# Mutating a minibinder against an ArsR-family regulator

The target is a transcriptional regulator of the ArsR family.

Target sequence: MTTALHATVEAQACCAPLVAAPISPPDAEALARTLKALADPTRLRLLSLVAAHEGGEACVCDLTDPVGLSQPTVSHHLKVLVDAGLLTRDKRGVWAYYALVPGALDSVAAVLATRLRG

Starting binder, 84 residues: PLAALVGKRFKSLDDIEDAMHEAMSEVLASGGRDAAELELARRVMENLMRQYDELVARGEEPDGELARNMREFYRELEEALARQ

Here is the predicted structure of the unmutated complex.
């Protein structure tokens, strides 16, 4: 398939050409899923709390009191963050520990700063 | 939807956990104010807790966090229904 099919007519006839590659549909979908996971005050607080804990990790038992929510509700929010690639989960005996995925938030910020900047 | 989970059979504790989180997501999305939805969620959780016990009895490794979360969420559903 050649893009030359309409290059002369469409670029000259109606619209300014692109000056950079726009975000692709798969990249937009992935970013949207991550942003949806971040778009919750409880989940933002949980991320901050995990990052602030000694060793950079926390279990559900450490997180319920600070956010004032029940264990199943906190566990649900943590699963949303794990499924979005923002936390890892590591089962240790009867408890699971959660840690930030290194570089995941930096990647989101980079896409916002470079692909979607006006 | 919740109705599809009420009688569903699960092959692993991981699948039970996923179903619990699906039920939680539906209840949270409605703000816990739809009595019919709360009743369906309670029935889903009864099915999940029963199958958890069956899978553990057959040799699956118990998951204490999952068990606690299921019991606490079930209690929360019962309390919410009592307020309806």
């Amino acid at each position: 398939m050649t893009t030359a099919l309409h290059a002369t007519v469409e670029a000259q006839a109606c619209c300014a050409p692109l000056v950079a590659a726009p975000i692709s549909p798969p990249d937009a979908e992935a970013l949207a899923r991550t942003l949806k996971a971040l778009a919750d005050p409880t989940r933002l607080r949980l991320l901050s709390l995990v990052a602030a804990h000694e060793g950079g990790e926390a279990c559900v038992c450490d997180l319920t009191d600070p956010v004032g929510l029940s264990q199943p509700t906190v566990s649900h929010h943590l699963k949303v963050l794990v499924d979005a690639g923002l936390l890892t989960r590591d089962k240790r005996g009867v408890w699971a520990y959660y840690a930030l995925v290194p570089g995941a938030l930096d990647s989101v910020a980079a896409v916002l700063a470079t692909r979607l900047r006006g | 939807p919740l109705a599809a989970l009420v009688g569903k059979r699960f092959k692993s504790l991981d699948d039970i956990e996923d179903a619990m989180h699906e039920a939680m997501s539906e209840v949270l999305a409605s703000g816990g104010r739809d009595a019919a939805e709360l009743e369906l969620a309670r029935r889903v959780m009864e099915n999940l807790m029963r199958q958890y016990d069956e899978l553990v009895a057959r040799g699956e490794e118990p998951d204490g966090e999952l068990a606690r979360n299921m019991r606490e969420f079930y209690r929360e559903l019962e309390e919410a229904l009592a307020r309806q």

The site comprises the target's helical stretch from Gln71 to Asp83, the preceding Ser70, and a strand-and-loop region from Arg89 to Tyr98. The binder meets it mainly through helices 2 and 4. All structures and outcomes here are predicted by computer, not measured in a laboratory. Each mutant of the binder is built on the baseline, the best design so far, and compared with it.

## The binder's helices across target Pro72 and His76

Asparagine 69 to methionine, with glutamate 76 to leucine, comes out far behind in the prediction. In the baseline, Asn69 hydrogen-bonds to target Gln71 and Ser75, and Glu76 to target Ser70. Greasy side chains cannot replace those bonds, which may be why the mutant cannot be placed reliably.

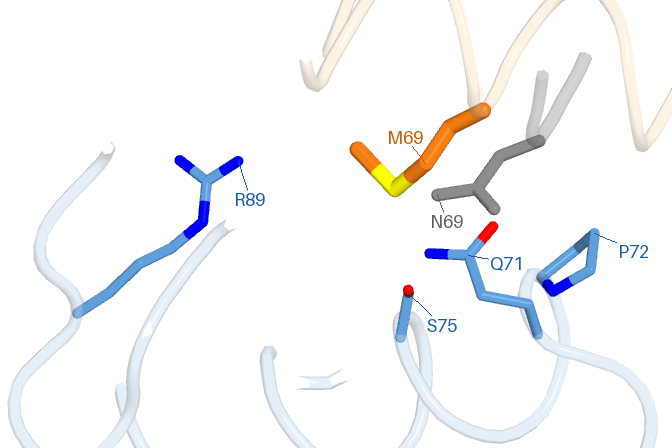
Asparagine 69 to methionine near target Gln71, Pro72 and Ser75, with the old side chain gray, the new one orange and target residues blue. Only one of the repeated predictions is pictured each time, with dashes for its possible hydrogen bonds; the description keeps to bonds found in a majority of the models.

Histidine 21 to tryptophan, with aspartate 63 to glutamine, falls behind, and its modelled position is uncertain. His21, on helix 2, hydrogen-bonds to target His76 and lies against Lys79, where tryptophan may be too bulky. The loop residue Asp63 only grazes target Lys91.

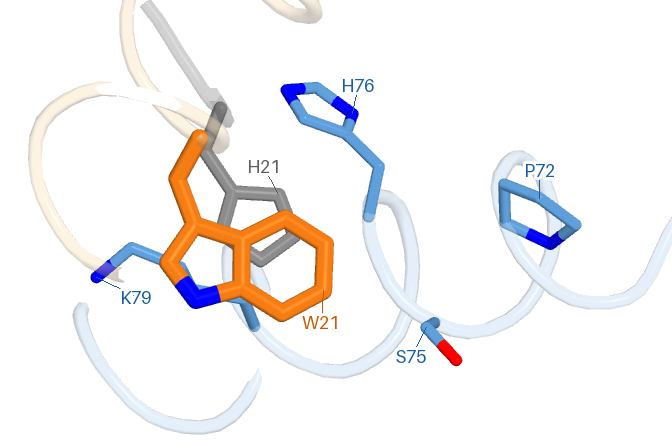
Histidine 21 to tryptophan near target His76 and Lys79.

The prediction puts arginine 68 to lysine, with glutamate 76 to aspartate, behind as well, without a dependable pose. Both mutations keep their charge, but shorter side chains may fail to reach their target partners, Trp95 and Ser70 respectively.

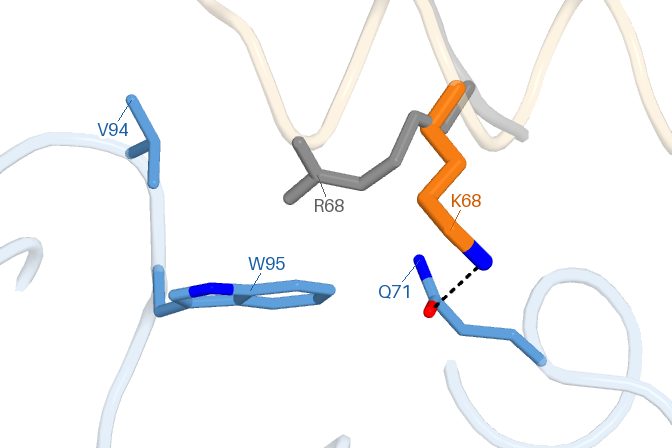
Arginine 68 to lysine near target Val94 and Trp95.

Alanine 3 to glutamate, with methionine 20 to phenylalanine, comes out ahead, and both mutations enter the baseline. Position 3 has no steady target contact before or after. Phe20 brushes target Pro72, where methionine made no lasting contact, and binder Met24 now reaches target Thr73. Yet the binder loses Glu17's salt bridge to target Arg89 and Glu65's hydrogen bonds, so the contacts do not clearly explain the gain.

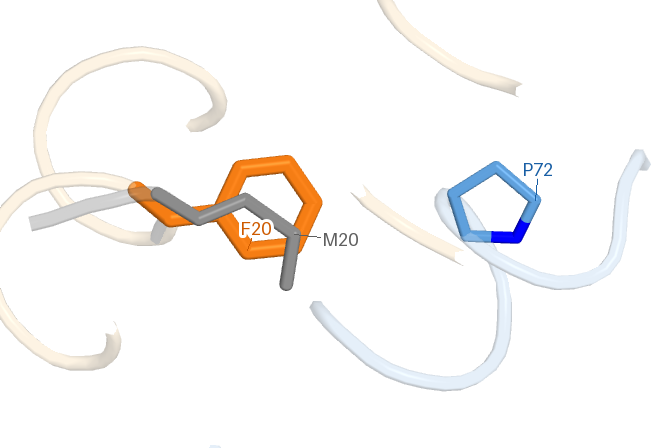
Methionine 20 to phenylalanine beside target Pro72.

Asparagine 69 to methionine, now with glutamate 72 to phenylalanine, lands far behind and yields no trustworthy complex. Both original residues rest on target Pro72. Losing Asn69's hydrogen bonds is again a plausible cause, though Phe72 may contribute.

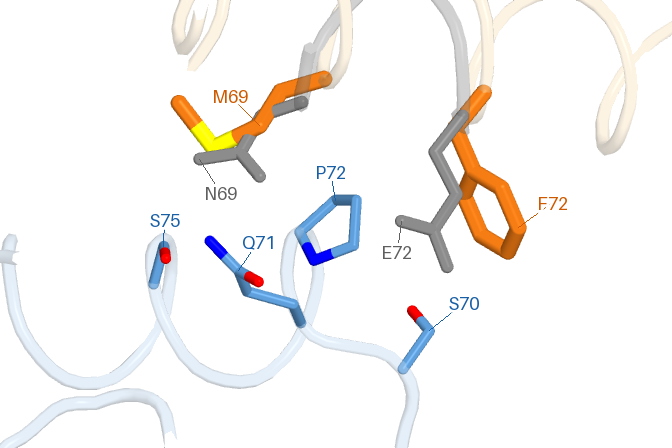
Asparagine 69 to methionine and glutamate 72 to phenylalanine near target Gln71, Pro72 and Ser75.

Histidine 21 to asparagine, with methionine 24 to alanine, also comes out far behind, with no settled placement. Met24 covers target Pro72, Thr73 and His76, and alanine probably leaves a gap there. The effect of changing His21, which bonds to target His76, cannot be separated out.

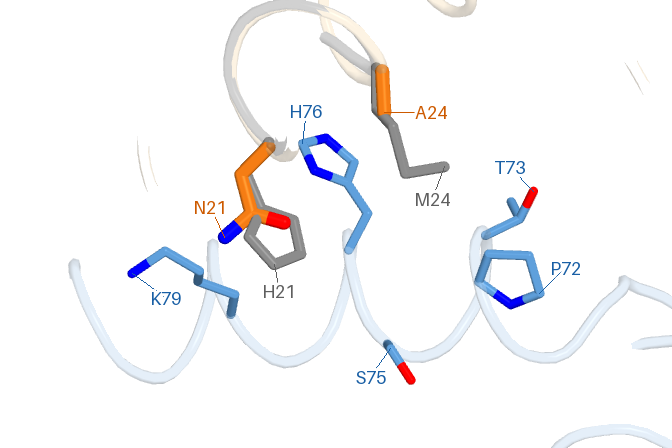
Histidine 21 to asparagine and methionine 24 to alanine, overlaid on the baseline pose near target Pro72, Thr73, His76 and Lys79.

## From the target helix to the strands

Leucine 28 to alanine, with aspartate 63 to serine, trails far behind in the prediction and cannot be positioned with confidence. In the current baseline, Leu28 leans on target His76 and Asp63 forms a salt bridge with target Lys91. Lost packing, lost charge or both could be responsible.

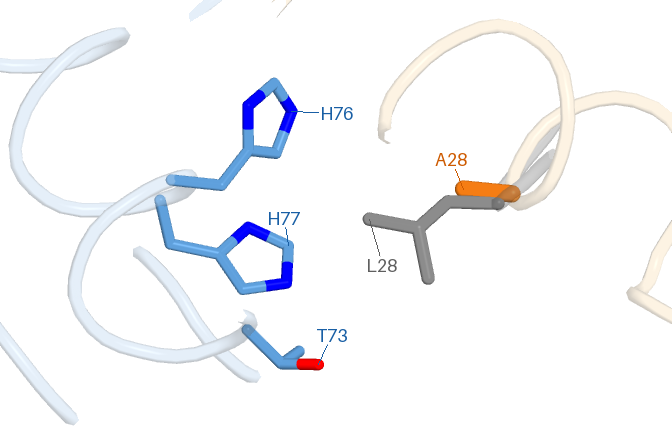
Leucine 28 to alanine, overlaid on the baseline pose near target Thr73, His76 and His77.

Serine 25 to glycine, with glutamate 65 to methionine, comes out ahead and becomes the baseline. Position 25 only skims target His76 in either form. Met65, on helix 4, trades a salt bridge with target Arg89 for packing against Val60, Trp95 and Ala96, a nonpolar patch that seems to suit it. Binder Glu17 recovers its bridge to Arg89, and His21 gains a backbone hydrogen bond with target His76.

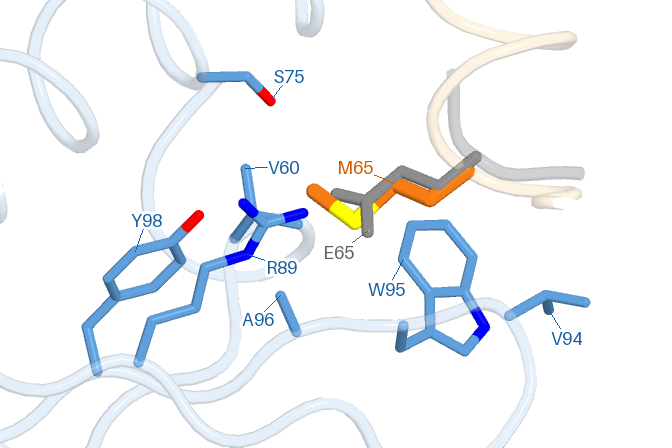
Glutamate 65 to methionine among target Val60, Arg89, Trp95 and Ala96.

With methionine 24 to leucine and glycine 25 to leucine, the mutant slips behind. Both positions keep their target partners, and binder Phe20 and Met65 gain some packing. However, binder His21 and Arg68 lose backbone hydrogen bonds with the target, and Leu28 leaves target His76. The branched leucines may shift how helix 2 sits.

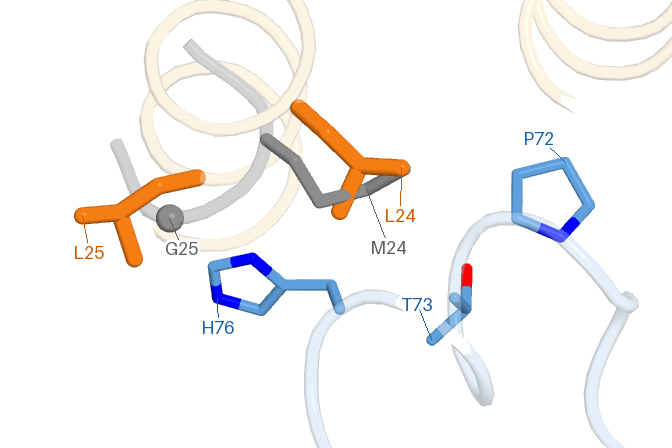
Methionine 24 to leucine and glycine 25 to leucine near target Pro72, Thr73 and His76.

Histidine 21 to asparagine, this time with arginine 68 to tyrosine, moves ahead in the prediction, and both are carried forward. Asn21 preserves histidine's hydrogen bonding to target His76 and its packing on His76 and Lys79. Tyr68 lies against target Gln71, giving up arginine's contacts with Val94 and Trp95, while binder Glu17 gains packing on target Lys79. Neither mutation can take sole credit, but the result suggests that Ala24 was the liability in the earlier Asn21 mutant.

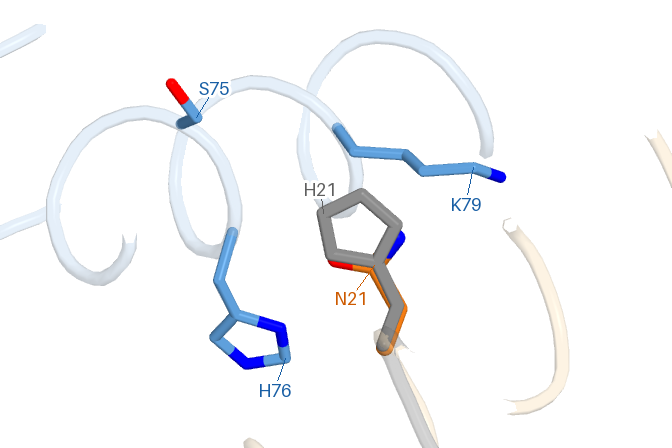
Histidine 21 to asparagine near target Ser75, His76 and Lys79.

## Around target Gln71, Ser75 and Lys79

Aspartate 15 to glutamate, with asparagine 69 to aspartate, comes out about level, so the baseline stands. Position 15 has no steady contact either way. Asp69, nearly identical in shape to asparagine, keeps the hydrogen bonds to target Gln71 and Ser75, although binder Met24 loses touch with target Thr73.

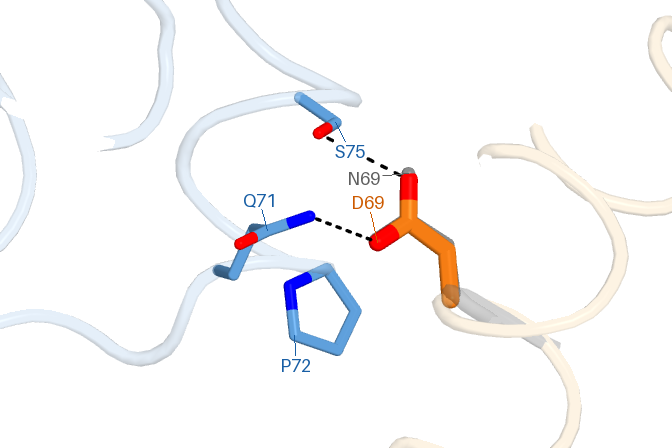
Asparagine 69 to aspartate near target Gln71, Pro72 and Ser75.

Asparagine 69 to phenylalanine, with glutamate 76 to tyrosine, drops far behind, and no reliable pose emerges. Large rings replace the polar groups that bond to target Ser70, Gln71 and Ser75, probably adding crowding to the loss of hydrogen bonds.

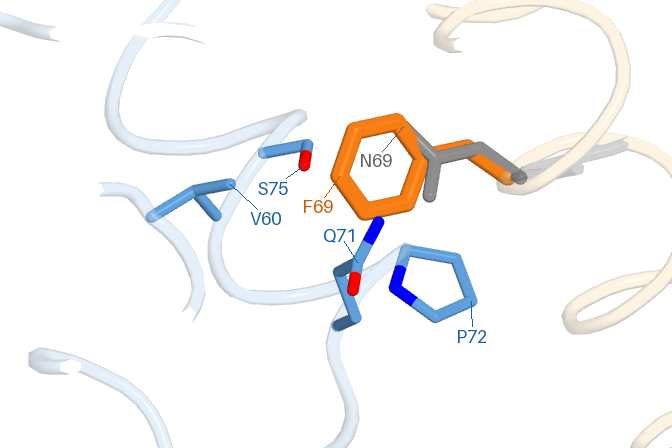
Asparagine 69 to phenylalanine, overlaid on the baseline pose near target Gln71, Pro72 and Ser75.

For glutamate 17 to arginine, with phenylalanine 20 to leucine, the predicted result is far behind. Glu17 forms salt bridges with target Arg89 and Lys91, whereas Arg17 brings a positive charge close to Arg89, making repulsion a likely cause. Leu20 also loses the light touch on target Pro72.

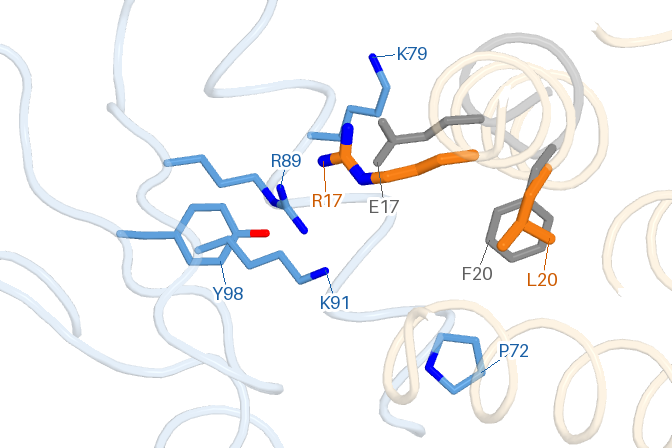
Glutamate 17 to arginine and phenylalanine 20 to leucine near target Pro72, Lys79, Arg89 and Lys91.

Glutamate 17 to methionine, with asparagine 69 to proline, finishes far behind, its placement in doubt. Methionine cannot form Glu17's salt bridges. Proline lacks Asn69's polar side chain and may also distort helix 4.

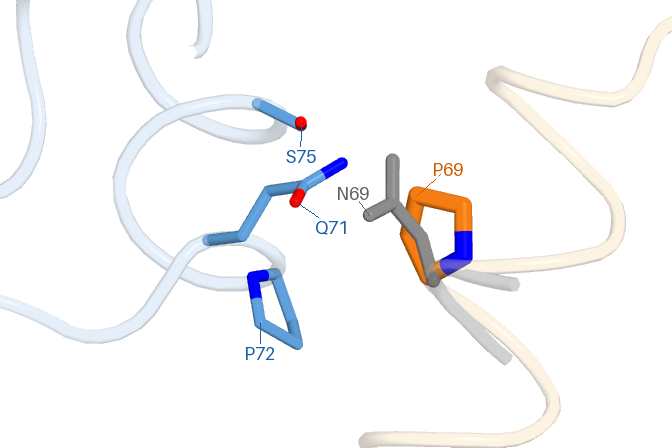
Asparagine 69 to proline near target Gln71, Pro72 and Ser75.

## The edges of the site and its polar center

Glycine 31 to glutamate, with methionine 65 to glutamine, comes out behind. Position 31, in a loop, has no steady target contact in either form. Gln65 hydrogen-bonds to the backbone of target Val94 but lacks methionine's packing on Val94 and Ala96, consistent with a preference for a nonpolar side chain here.

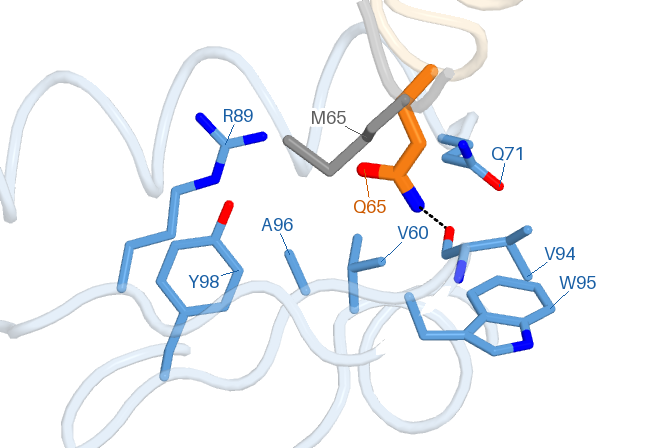
Methionine 65 to glutamine near target Val94, Trp95 and Ala96.

The prediction leaves aspartate 18 to asparagine, with asparagine 21 to lysine, far behind and without a credible pose. Asp18 sits near the like-charged target Asp83 but forms a salt bridge with target Lys79. The mutant removes that acid and adds a positive charge at a position touching Lys79, plausibly turning attraction into repulsion.

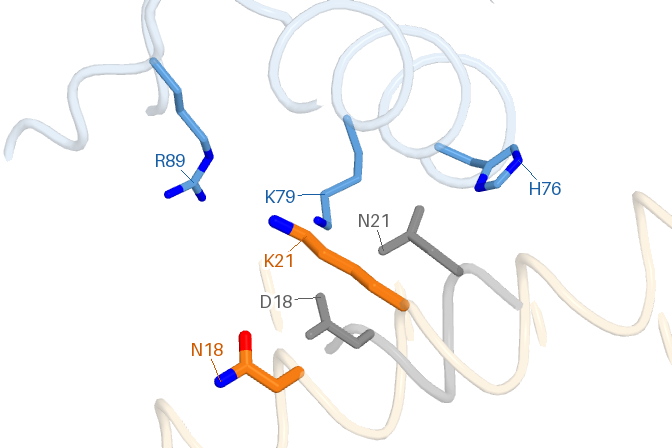
Aspartate 18 to asparagine and asparagine 21 to lysine near target His76, Lys79 and Arg89.

Asparagine 69 to threonine, with phenylalanine 73 to serine, ends up behind. Thr69 keeps the hydrogen bond to target Gln71 but not to Ser75. Ser73 still touches target Pro72, presumably covering less of it, and binder Asn21 and Met24 lose some packing.

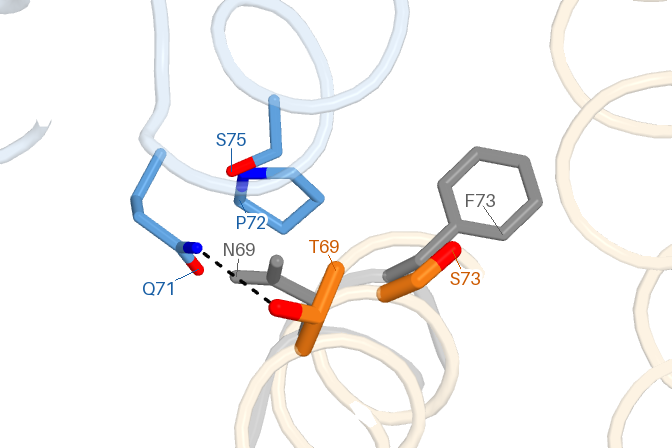
Asparagine 69 to threonine and phenylalanine 73 to serine near target Gln71, Pro72 and Ser75.

## The interface as a whole

The best design carries Glu3, Phe20, Asn21, Gly25, Met65 and Tyr68. It comes out far ahead of the starting binder in the prediction, with a confidently modelled interface.

Final sequence: PLEALVGKRFKSLDDIEDAFNEAMGEVLASGGRDAAELELARRVMENLMRQYDELVARGEEPDGMLAYNMREFYRELEEALARQ

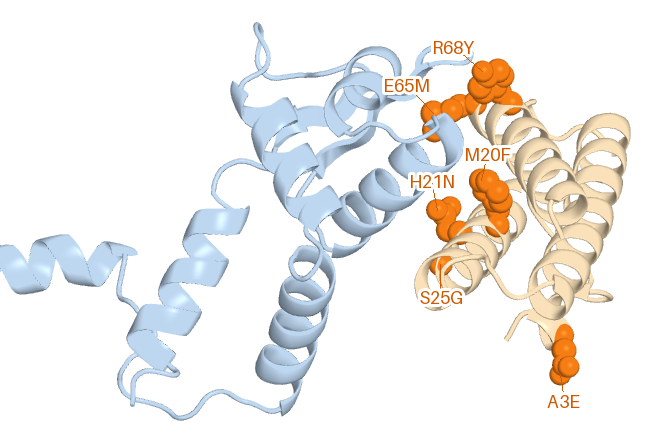
The final complex, with the target pale blue, the binder pale orange and side chains that differ from the start as orange spheres.

Since the mutations came in pairs, preferences at single positions are inferences. The predictions favor asparagine or aspartate at binder position 69, bonding to target Gln71 and Ser75, and a compact hydrogen-bonding residue at 21, facing target His76. They favor acids at 17, 18 and 63, opposite the target's Lys79, Arg89 and Lys91, and glutamate at 76, reaching target Ser70.

For packing, they favor binder Met24, Leu28 and Phe73 over the target's Pro72, Thr73 and His76, Met65 against target Val94 and Ala96, and Tyr68 against target Gln71. They argue against positive charge at 17 or 21, tryptophan at 21, nonpolar residues or proline at 69, and trimming 24 or 28 to alanine.